The nucleoid-associated protein from the Microgenomates group poses a problem of mixed chemistry. Its site spans helices, strands and loops, where aliphatic side chains that favor burial lie beside charged and polar groups that are costly to strip of water. A binder has to accommodate both. All structures and binding effects described here were computed, not measured.

Target sequence: MGLLDGVKQLGDLNQMRKTAQQIQSQLAAERVEVVKQTSKGTLKIVLTGDQKVLEVSLDGVRDYELEAALGEALYKSQMVAASKLQQLSGGMGGLMGGGGQ

Starting design, a 94-residue minibinder: MSKEHAEIILDVLKEYNEELVKIYSKKNPDFKKEAEKLNKEFQKEIEELKKKLDKIDDDDDKEKSIVIKAAFKLNDELQEMMMMKYIKKIKKKN

Predicted starting complex, target first:
Amino acid sequence: MGLLDGVKQLGDLNQMRKTAQQIQSQLAAERVEVVKQTSKGTLKIVLTGDQKVLEVSLDGVRDYELEAALGEALYKSQMVAASKLQQLSGGMGGLMGGGGQ
Amino acid sequence: MSKEHAEIILDVLKEYNEELVKIYSKKNPDFKKEAEKLNKEFQKEIEELKKKLDKIDDDDDKEKSIVIKAAFKLNDELQEMMMMKYIKKIKKKN
């Protein structure tokens, strides 16, 4: 009789996923601008609150190399994290201590 | 990728998450202290990666890539922890 418990657990997980998607959508409306002084000029990077890269520019000119590197790294790490969580769901989650406490 | 580019990426992750904490805090002020605590640990870990990057030769693309991949893994862990704990915070009112 674990079937009814399994259905409830799937319902709870689905609700948490929908809540996370709601919050992610709210974050997608937020903009974060990072400005850095570099050896080649003033770098401006605009990201969303859910980590989409909207702009990378150097003195007002797009820096496609840095934009691609940042965007690809964020995308790939998100795909790895999702895959790893799926593989580790039966063992240990990714919640083992992160900082050096 | 140059060492300067790698350093910029680490700095961008630090500054982005400082601003993200403000965004979460504005959404729910009761979450502010927890968001700041999570980010503080992240900032410490990125500083350790910056120290490692300093010791890497500029032409050692493999070691630079390892540092950057570690930084984005830490960033993903921060995002997941921030989201999970935020959801837990808002659900306690139900």

The binder met the site with its first and third helices. Each variant was built on the running best, and residues belong to the binder unless assigned to the target.

## Ile8Val + Glu15Asp

Ile8 lay against target Thr38 and Leu43, while Glu15 touched target Val34 and paired with target Lys36. Predicted binding was unaffected by shortening both, and the starting design stayed. Val8 only grazed its neighbors, but Asp15 kept the salt bridge, which may have mattered more.

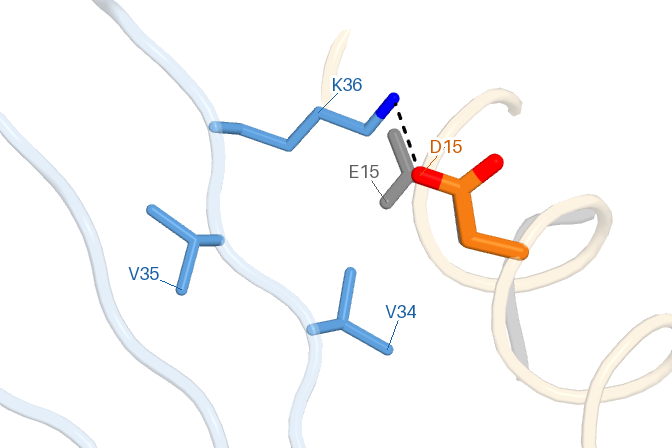
Glu15Asp beside target Val34, Val35 and Lys36, with the old side chain gray, the new one orange and target residues blue. Here and below, any dashes link polar atoms that lie close in one sampled model; only those that persist from model to model count as bonds in the text.

## His5Asp

His5 had no steady contact with the target. His5Asp appeared to improve predicted binding and became the running best. Asp5 only brushed target Lys40, but a carboxylate near that amine plausibly added attraction. Leu20 also gained contact with target Gly49.

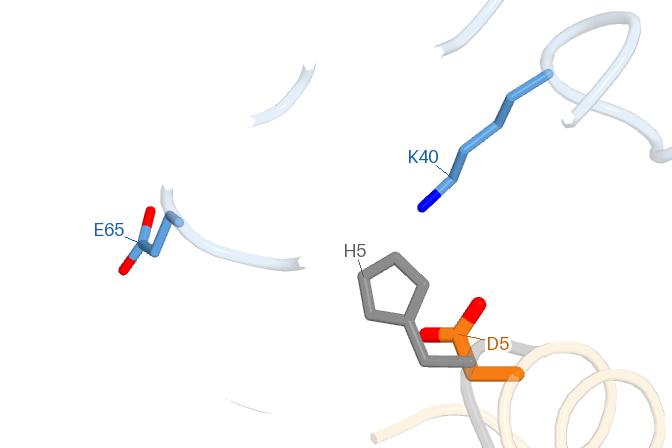
His5Asp with target Lys40 and Glu65.

## Met83Tyr

Met83 rested on target Ala20 and Ile23. The computed outcome for Met83Tyr was a loss, and it was dropped. Tyr83 kept both contacts, reached target Leu27 and hydrogen-bonded to the backbone of target Ala20. These additions did not explain the loss, though a rigid ring may have fitted less well than flexible methionine.

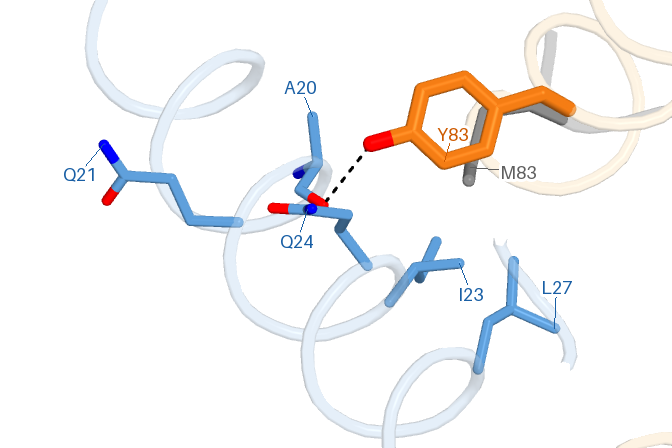
Met83Tyr among target Ala20, Gln21, Ile23, Gln24 and Leu27.

## Asp11Glu + Met83Tyr

Asp11 formed a salt bridge with target Lys36, and Met83 touched target Ala20 and Ile23. This variant was predicted to bind far less tightly than the running best. Glu11 kept the bridge, but the pose shifted, Tyr83 retained only target Ala20, and Tyr24 left target Leu27. Poorer hydrophobic packing was a likely cause.

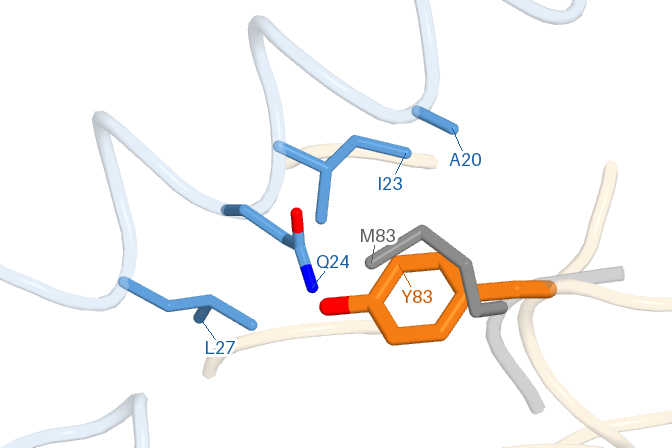
Met83Tyr near target Ala20, Ile23, Gln24 and Leu27, with the old binder laid onto the new pose.

## Asp5Gln + Glu15Lys + Ile23Leu

In the running best, Asp5 skimmed target Lys40, Glu15 touched target Val34, and Ile23 met target Glu30. Modelled binding was greatly diminished by the three swaps. Lys15 and Leu23 kept their partners, while Gln5 had none. Losing two acids near target lysines probably hurt, although no swap was isolated.

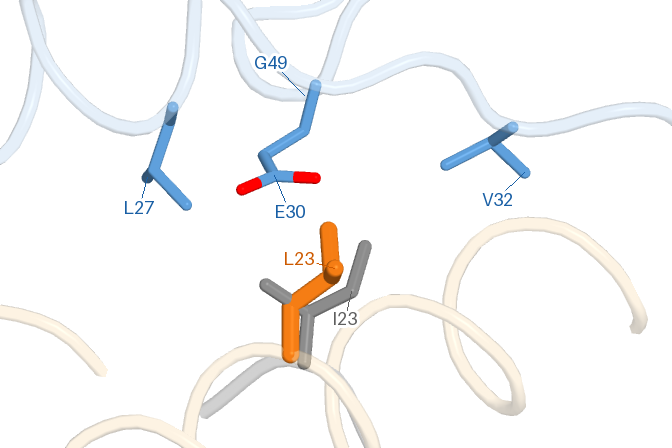
Ile23Leu with target Leu27, Glu30, Val32 and Gly49.

## Glu80Leu + Met83Tyr

Glu80 lacked a steady partner in the running best, whereas Met83 lay on target Ala20 and Ile23. The pair appeared to impair predicted binding. Leu80 made only glancing contact with target Ala81 and Leu85, and Tyr83 exchanged target Ala20 for Leu27. Tyrosine was the likelier culprit, having also lost on its own.

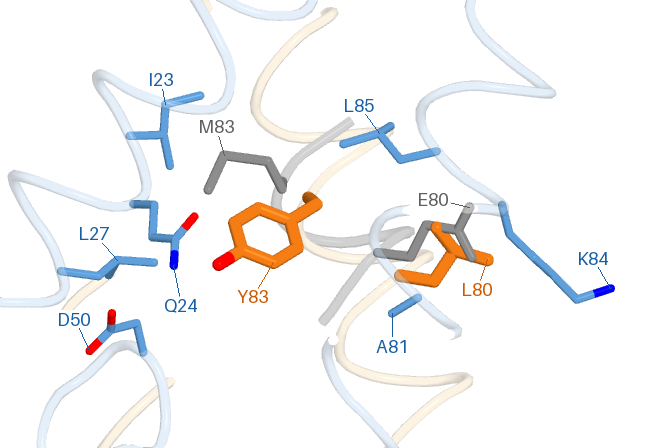
Met83Tyr and Glu80Leu with target Ile23, Gln24, Leu27, Asp50, Ala81, Lys84 and Leu85.

## Asp11Glu

Asp11, ion-paired with target Lys36, was lengthened by one methylene. Against the running best, the computed outcome was a wash, and the swap was not kept. Glu11 preserved both packing and salt bridge, presumably because the flexible lysine could meet either acid.

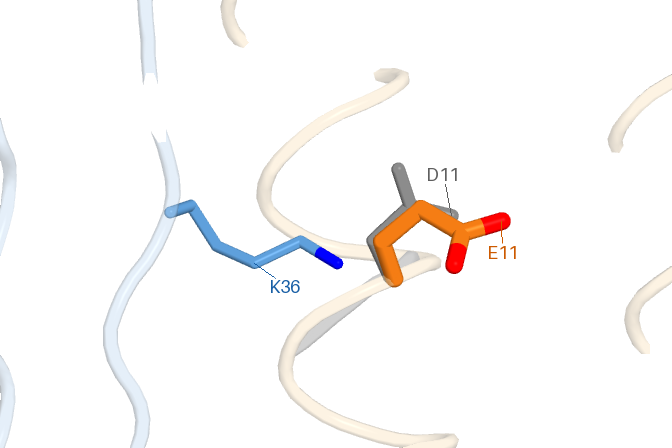
Asp11Glu beside target Lys36.

## Glu4Tyr + Glu15Gln + Lys27Glu

Glu4 hydrogen-bonded to the side chain and backbone of target Ser39, Glu15 touched target Val34, and Lys27 bonded to target Gln26. The variant was predicted to bind much more weakly than the running best. Tyr4 lay on target Lys40 instead, Gln15 stayed on the valine, and Glu27 had no steady partner. Tyr16 also lost two backbone bonds to the target, suggesting that a polar network had come undone.

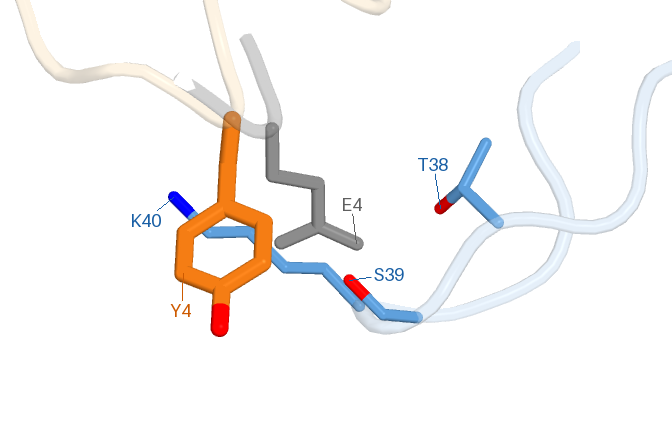
Glu4Tyr with target Thr38, Ser39 and Lys40.

## Asp11Glu + Glu15Asp + Ile87Val

Asp11 paired with target Lys36, Glu15 touched target Val34, and Ile87 covered target Thr19, Ala20 and Ile23. Predicted binding was essentially unchanged, so the running best stood. Both new acids bridged to the lysine, while Val87 fell short of target Ile23. Small gains and losses may have cancelled.

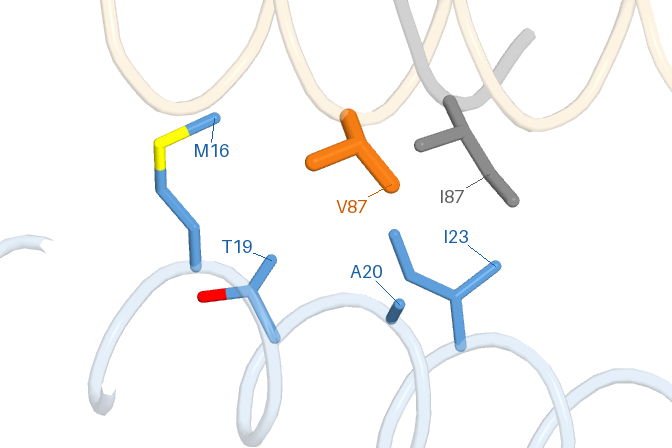
Ile87Val with target Met16, Thr19, Ala20 and Ile23.

## Asn75Tyr

Asn75 hydrogen-bonded to target Gln51. Asn75Tyr appeared to weaken modelled binding. Tyr75 kept a bond to that glutamine and packed against it and target Leu74, but Gln79 lost target Gln51 and Tyr24 lost target Leu27. The ring seemed to win its contacts at the expense of others.

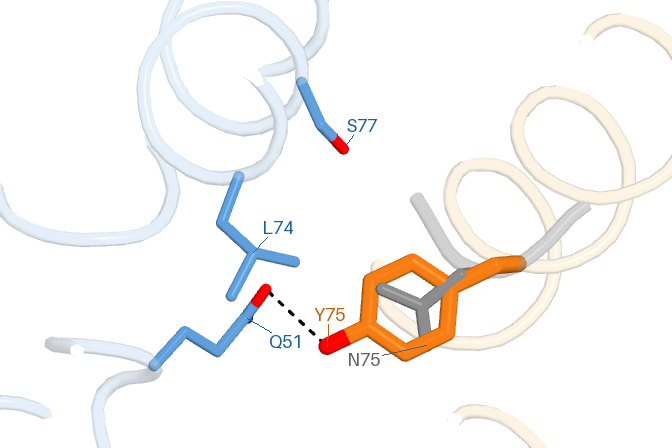
Asn75Tyr with target Gln51, Leu74 and Ser77.

## Glu4Leu + Tyr16Asn + Asp76Ser

Glu4 bonded to target Ser39, and Asp76 touched target Ser77. Tyr16 nestled against target Val32, Leu47 and Gln51 while bonding to the backbone of target Thr48, Gly49 and Gln51. The computed outcome was a large loss, and the binder could not be placed reliably. Asparagine has neither the surface nor the reach of tyrosine, making that swap a plausible but unproven cause.

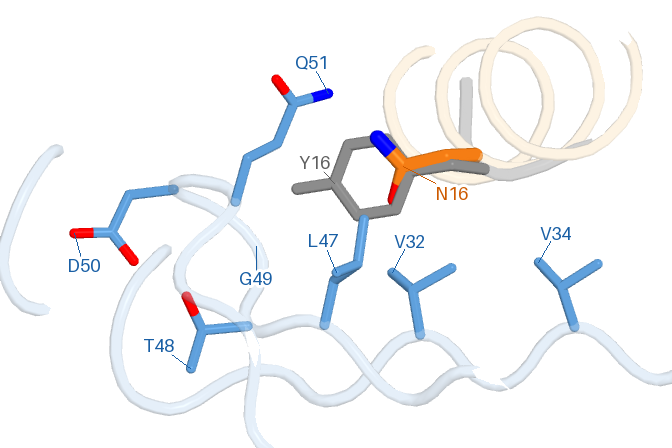
Tyr16Asn with target Val32, Val34, Leu47, Thr48, Gly49, Asp50 and Gln51.

## Ile8Val + Asp76Ala

Ile8 touched target Thr38, and Asp76 sat against target Ser77. This variant was predicted to bind more tightly than the running best and replaced it. Val8 met target Lys36, and Ala76 fitted against target Ser77 and Gln78. Removing a carboxylate from close packing may have saved a desolvation cost, although neither swap was tested alone.

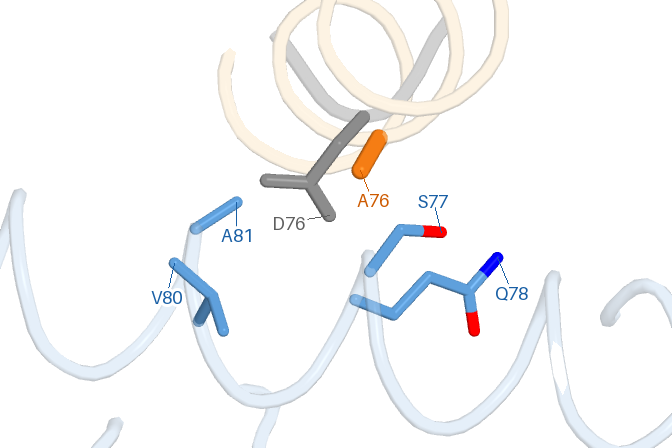
Asp76Ala with target Ser77, Gln78, Val80 and Ala81.

## Lys27Met + Glu80Asp

Lys27 bonded to target Gln26, and Glu80 now lay on target Ala82 and Leu85. Modelled binding was about the same after these swaps, and neither was kept. Met27 packed against target Gln26 and Leu27, while Asp80 scarcely reached target Ala81. A new salt bridge from Lys26 to target Glu30 may have offset the lost contacts.

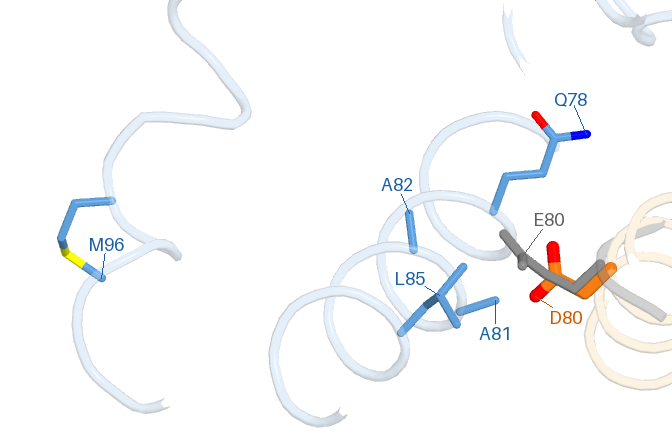
Glu80Asp with target Gln78, Ala81, Ala82, Leu85 and Met96.

## Ala76Trp + Glu77Val + Tyr86Gln

Ala76 touched target Ser77 and Gln78, Glu77 grazed target Ala81, and Tyr86 lay on target Ile23. Together the swaps appeared to impair predicted binding severely. Trp76 met target Ser77 and Ala81, Val77 had no steady partner, and Gln86 stayed on target Ile23, which Ile87 lost. The bulky indole may have wedged the helices apart.

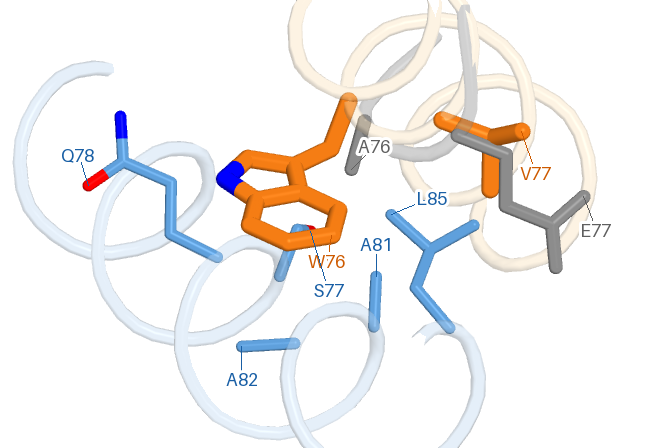
Ala76Trp and Glu77Val with target Ser77, Gln78, Ala81, Ala82 and Leu85.

## Ala76Met + Gln79Leu

Ala76 adjoined target Ser77 and Gln78, and Gln79 rested on target Gln51. The computed outcome was a heavy loss, with no trustworthy binding geometry. Crowding at position 76 again offered an explanation, but so did placing leucine against a polar amide.

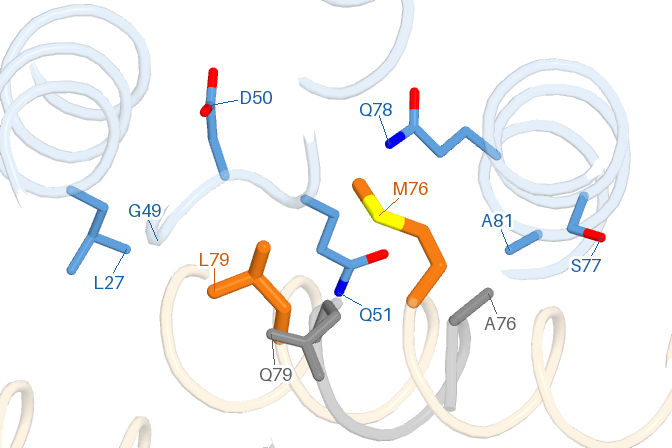
Ala76Met and Gln79Leu with target Leu27, Gly49, Asp50, Gln51, Ser77, Gln78 and Ala81.

## Val12Asn

Val12 sat on Val34 and Ile45 in the target's strands. The variant was predicted to bind far less tightly than the running best. Asn12 kept only target Val34, and Met83 lost target Ala20. This nonpolar patch probably gave the amide nothing in return for its lost water.

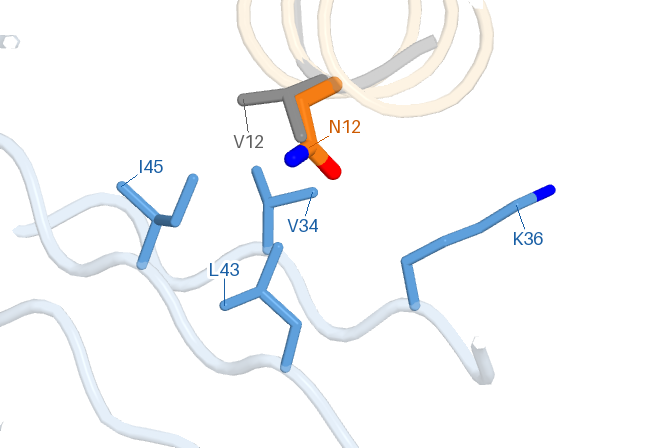
Val12Asn with target Val34, Lys36, Leu43 and Ile45.

## Val12Ala + Glu15Arg + Leu20Ile

Val12 covered target Val34 and Ile45, Glu15 touched target Val34 and paired with target Lys36, and Leu20 met target Gly49. Modelled binding was sharply diminished. Ile20 kept its contact, but Ala12 lost target Ile45, and Arg15 stayed on the valine without the salt bridge. An underfilled patch and like charges could both have contributed.

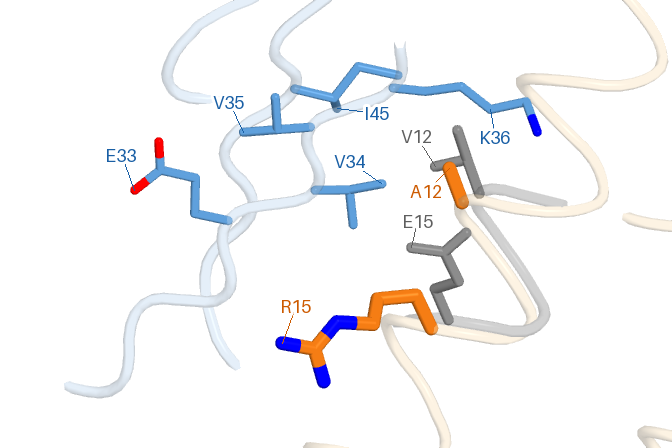
Glu15Arg and Val12Ala with target Glu33, Val34, Val35, Lys36 and Ile45.

## Leu20Met + Lys73Ile + Glu80Leu

Leu20 touched target Gly49, Lys73 lay near the like charge of target Lys84, and Glu80 rested on target Ala82 and Leu85. The swaps appeared to improve predicted binding and were carried forward. Met20 kept its contact, Ile73 reached target Val80, and Leu80 met target Ala81 and Met96. Less repulsion and more nonpolar packing probably outweighed the loss of Asp11's salt bridge, though the credit could not be divided.

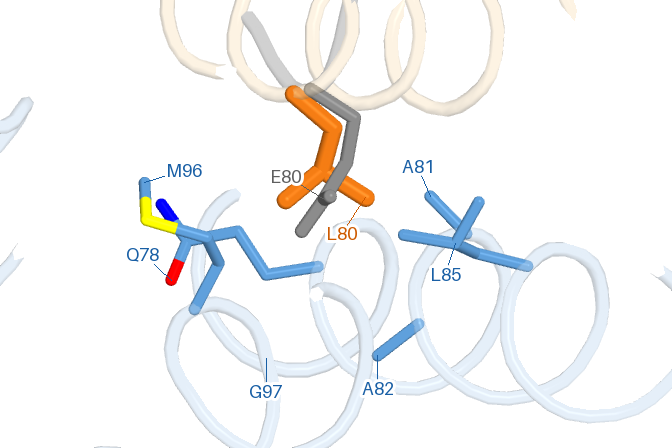
Glu80Leu with target Gln78, Ala81, Ala82, Leu85, Met96 and Gly97.

## What the target favored

The best design carried His5Asp + Ile8Val + Leu20Met + Lys73Ile + Asp76Ala + Glu80Leu. Its interface was modelled confidently, and its predicted binding far exceeded that of the start.

Final design: MSKEDAEVILDVLKEYNEEMVKIYSKKNPDFKKEAEKLNKEFQKEIEELKKKLDKIDDDDDKEKSIVIKAAFILNAELQLMMMMKYIKKIKKKN

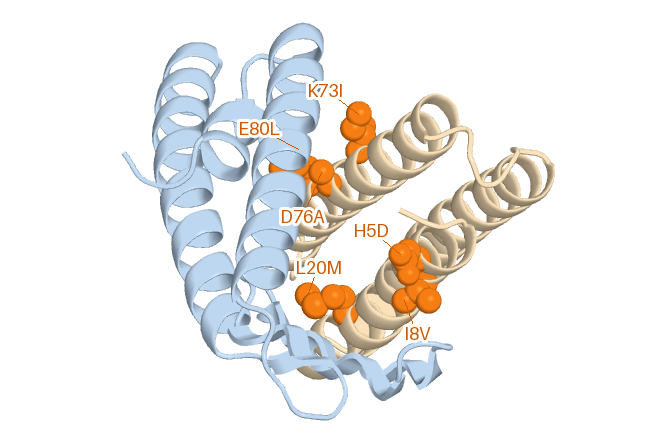
The final complex, with the target pale blue, the binder pale orange and side chains that differ from the start as orange spheres.

On the first helix, the predictions favored a hydrophobic core: Val12 on target Val34 and Ile45, and Tyr16 combining packing with bonds to the target backbone. Acids flanked it, with Glu4 at target Ser39, Asp5 at target Lys40, and either acid at position 15 beside target Lys36.

On the third helix, they favored a small residue at 76, amides at 75 and 79 facing target Gln51, and aliphatic side chains at 73, 80, 83 and 87 against the target's helices. They argued against asparagine at 12 and tyrosine at 75 or 83. Less certainly, because the evidence came from combined swaps, they disfavored shrinking 12 or 16, removing the acid at 4, adding bulk at 76, and placing positive charge at 15 or 73 near the target's lysines.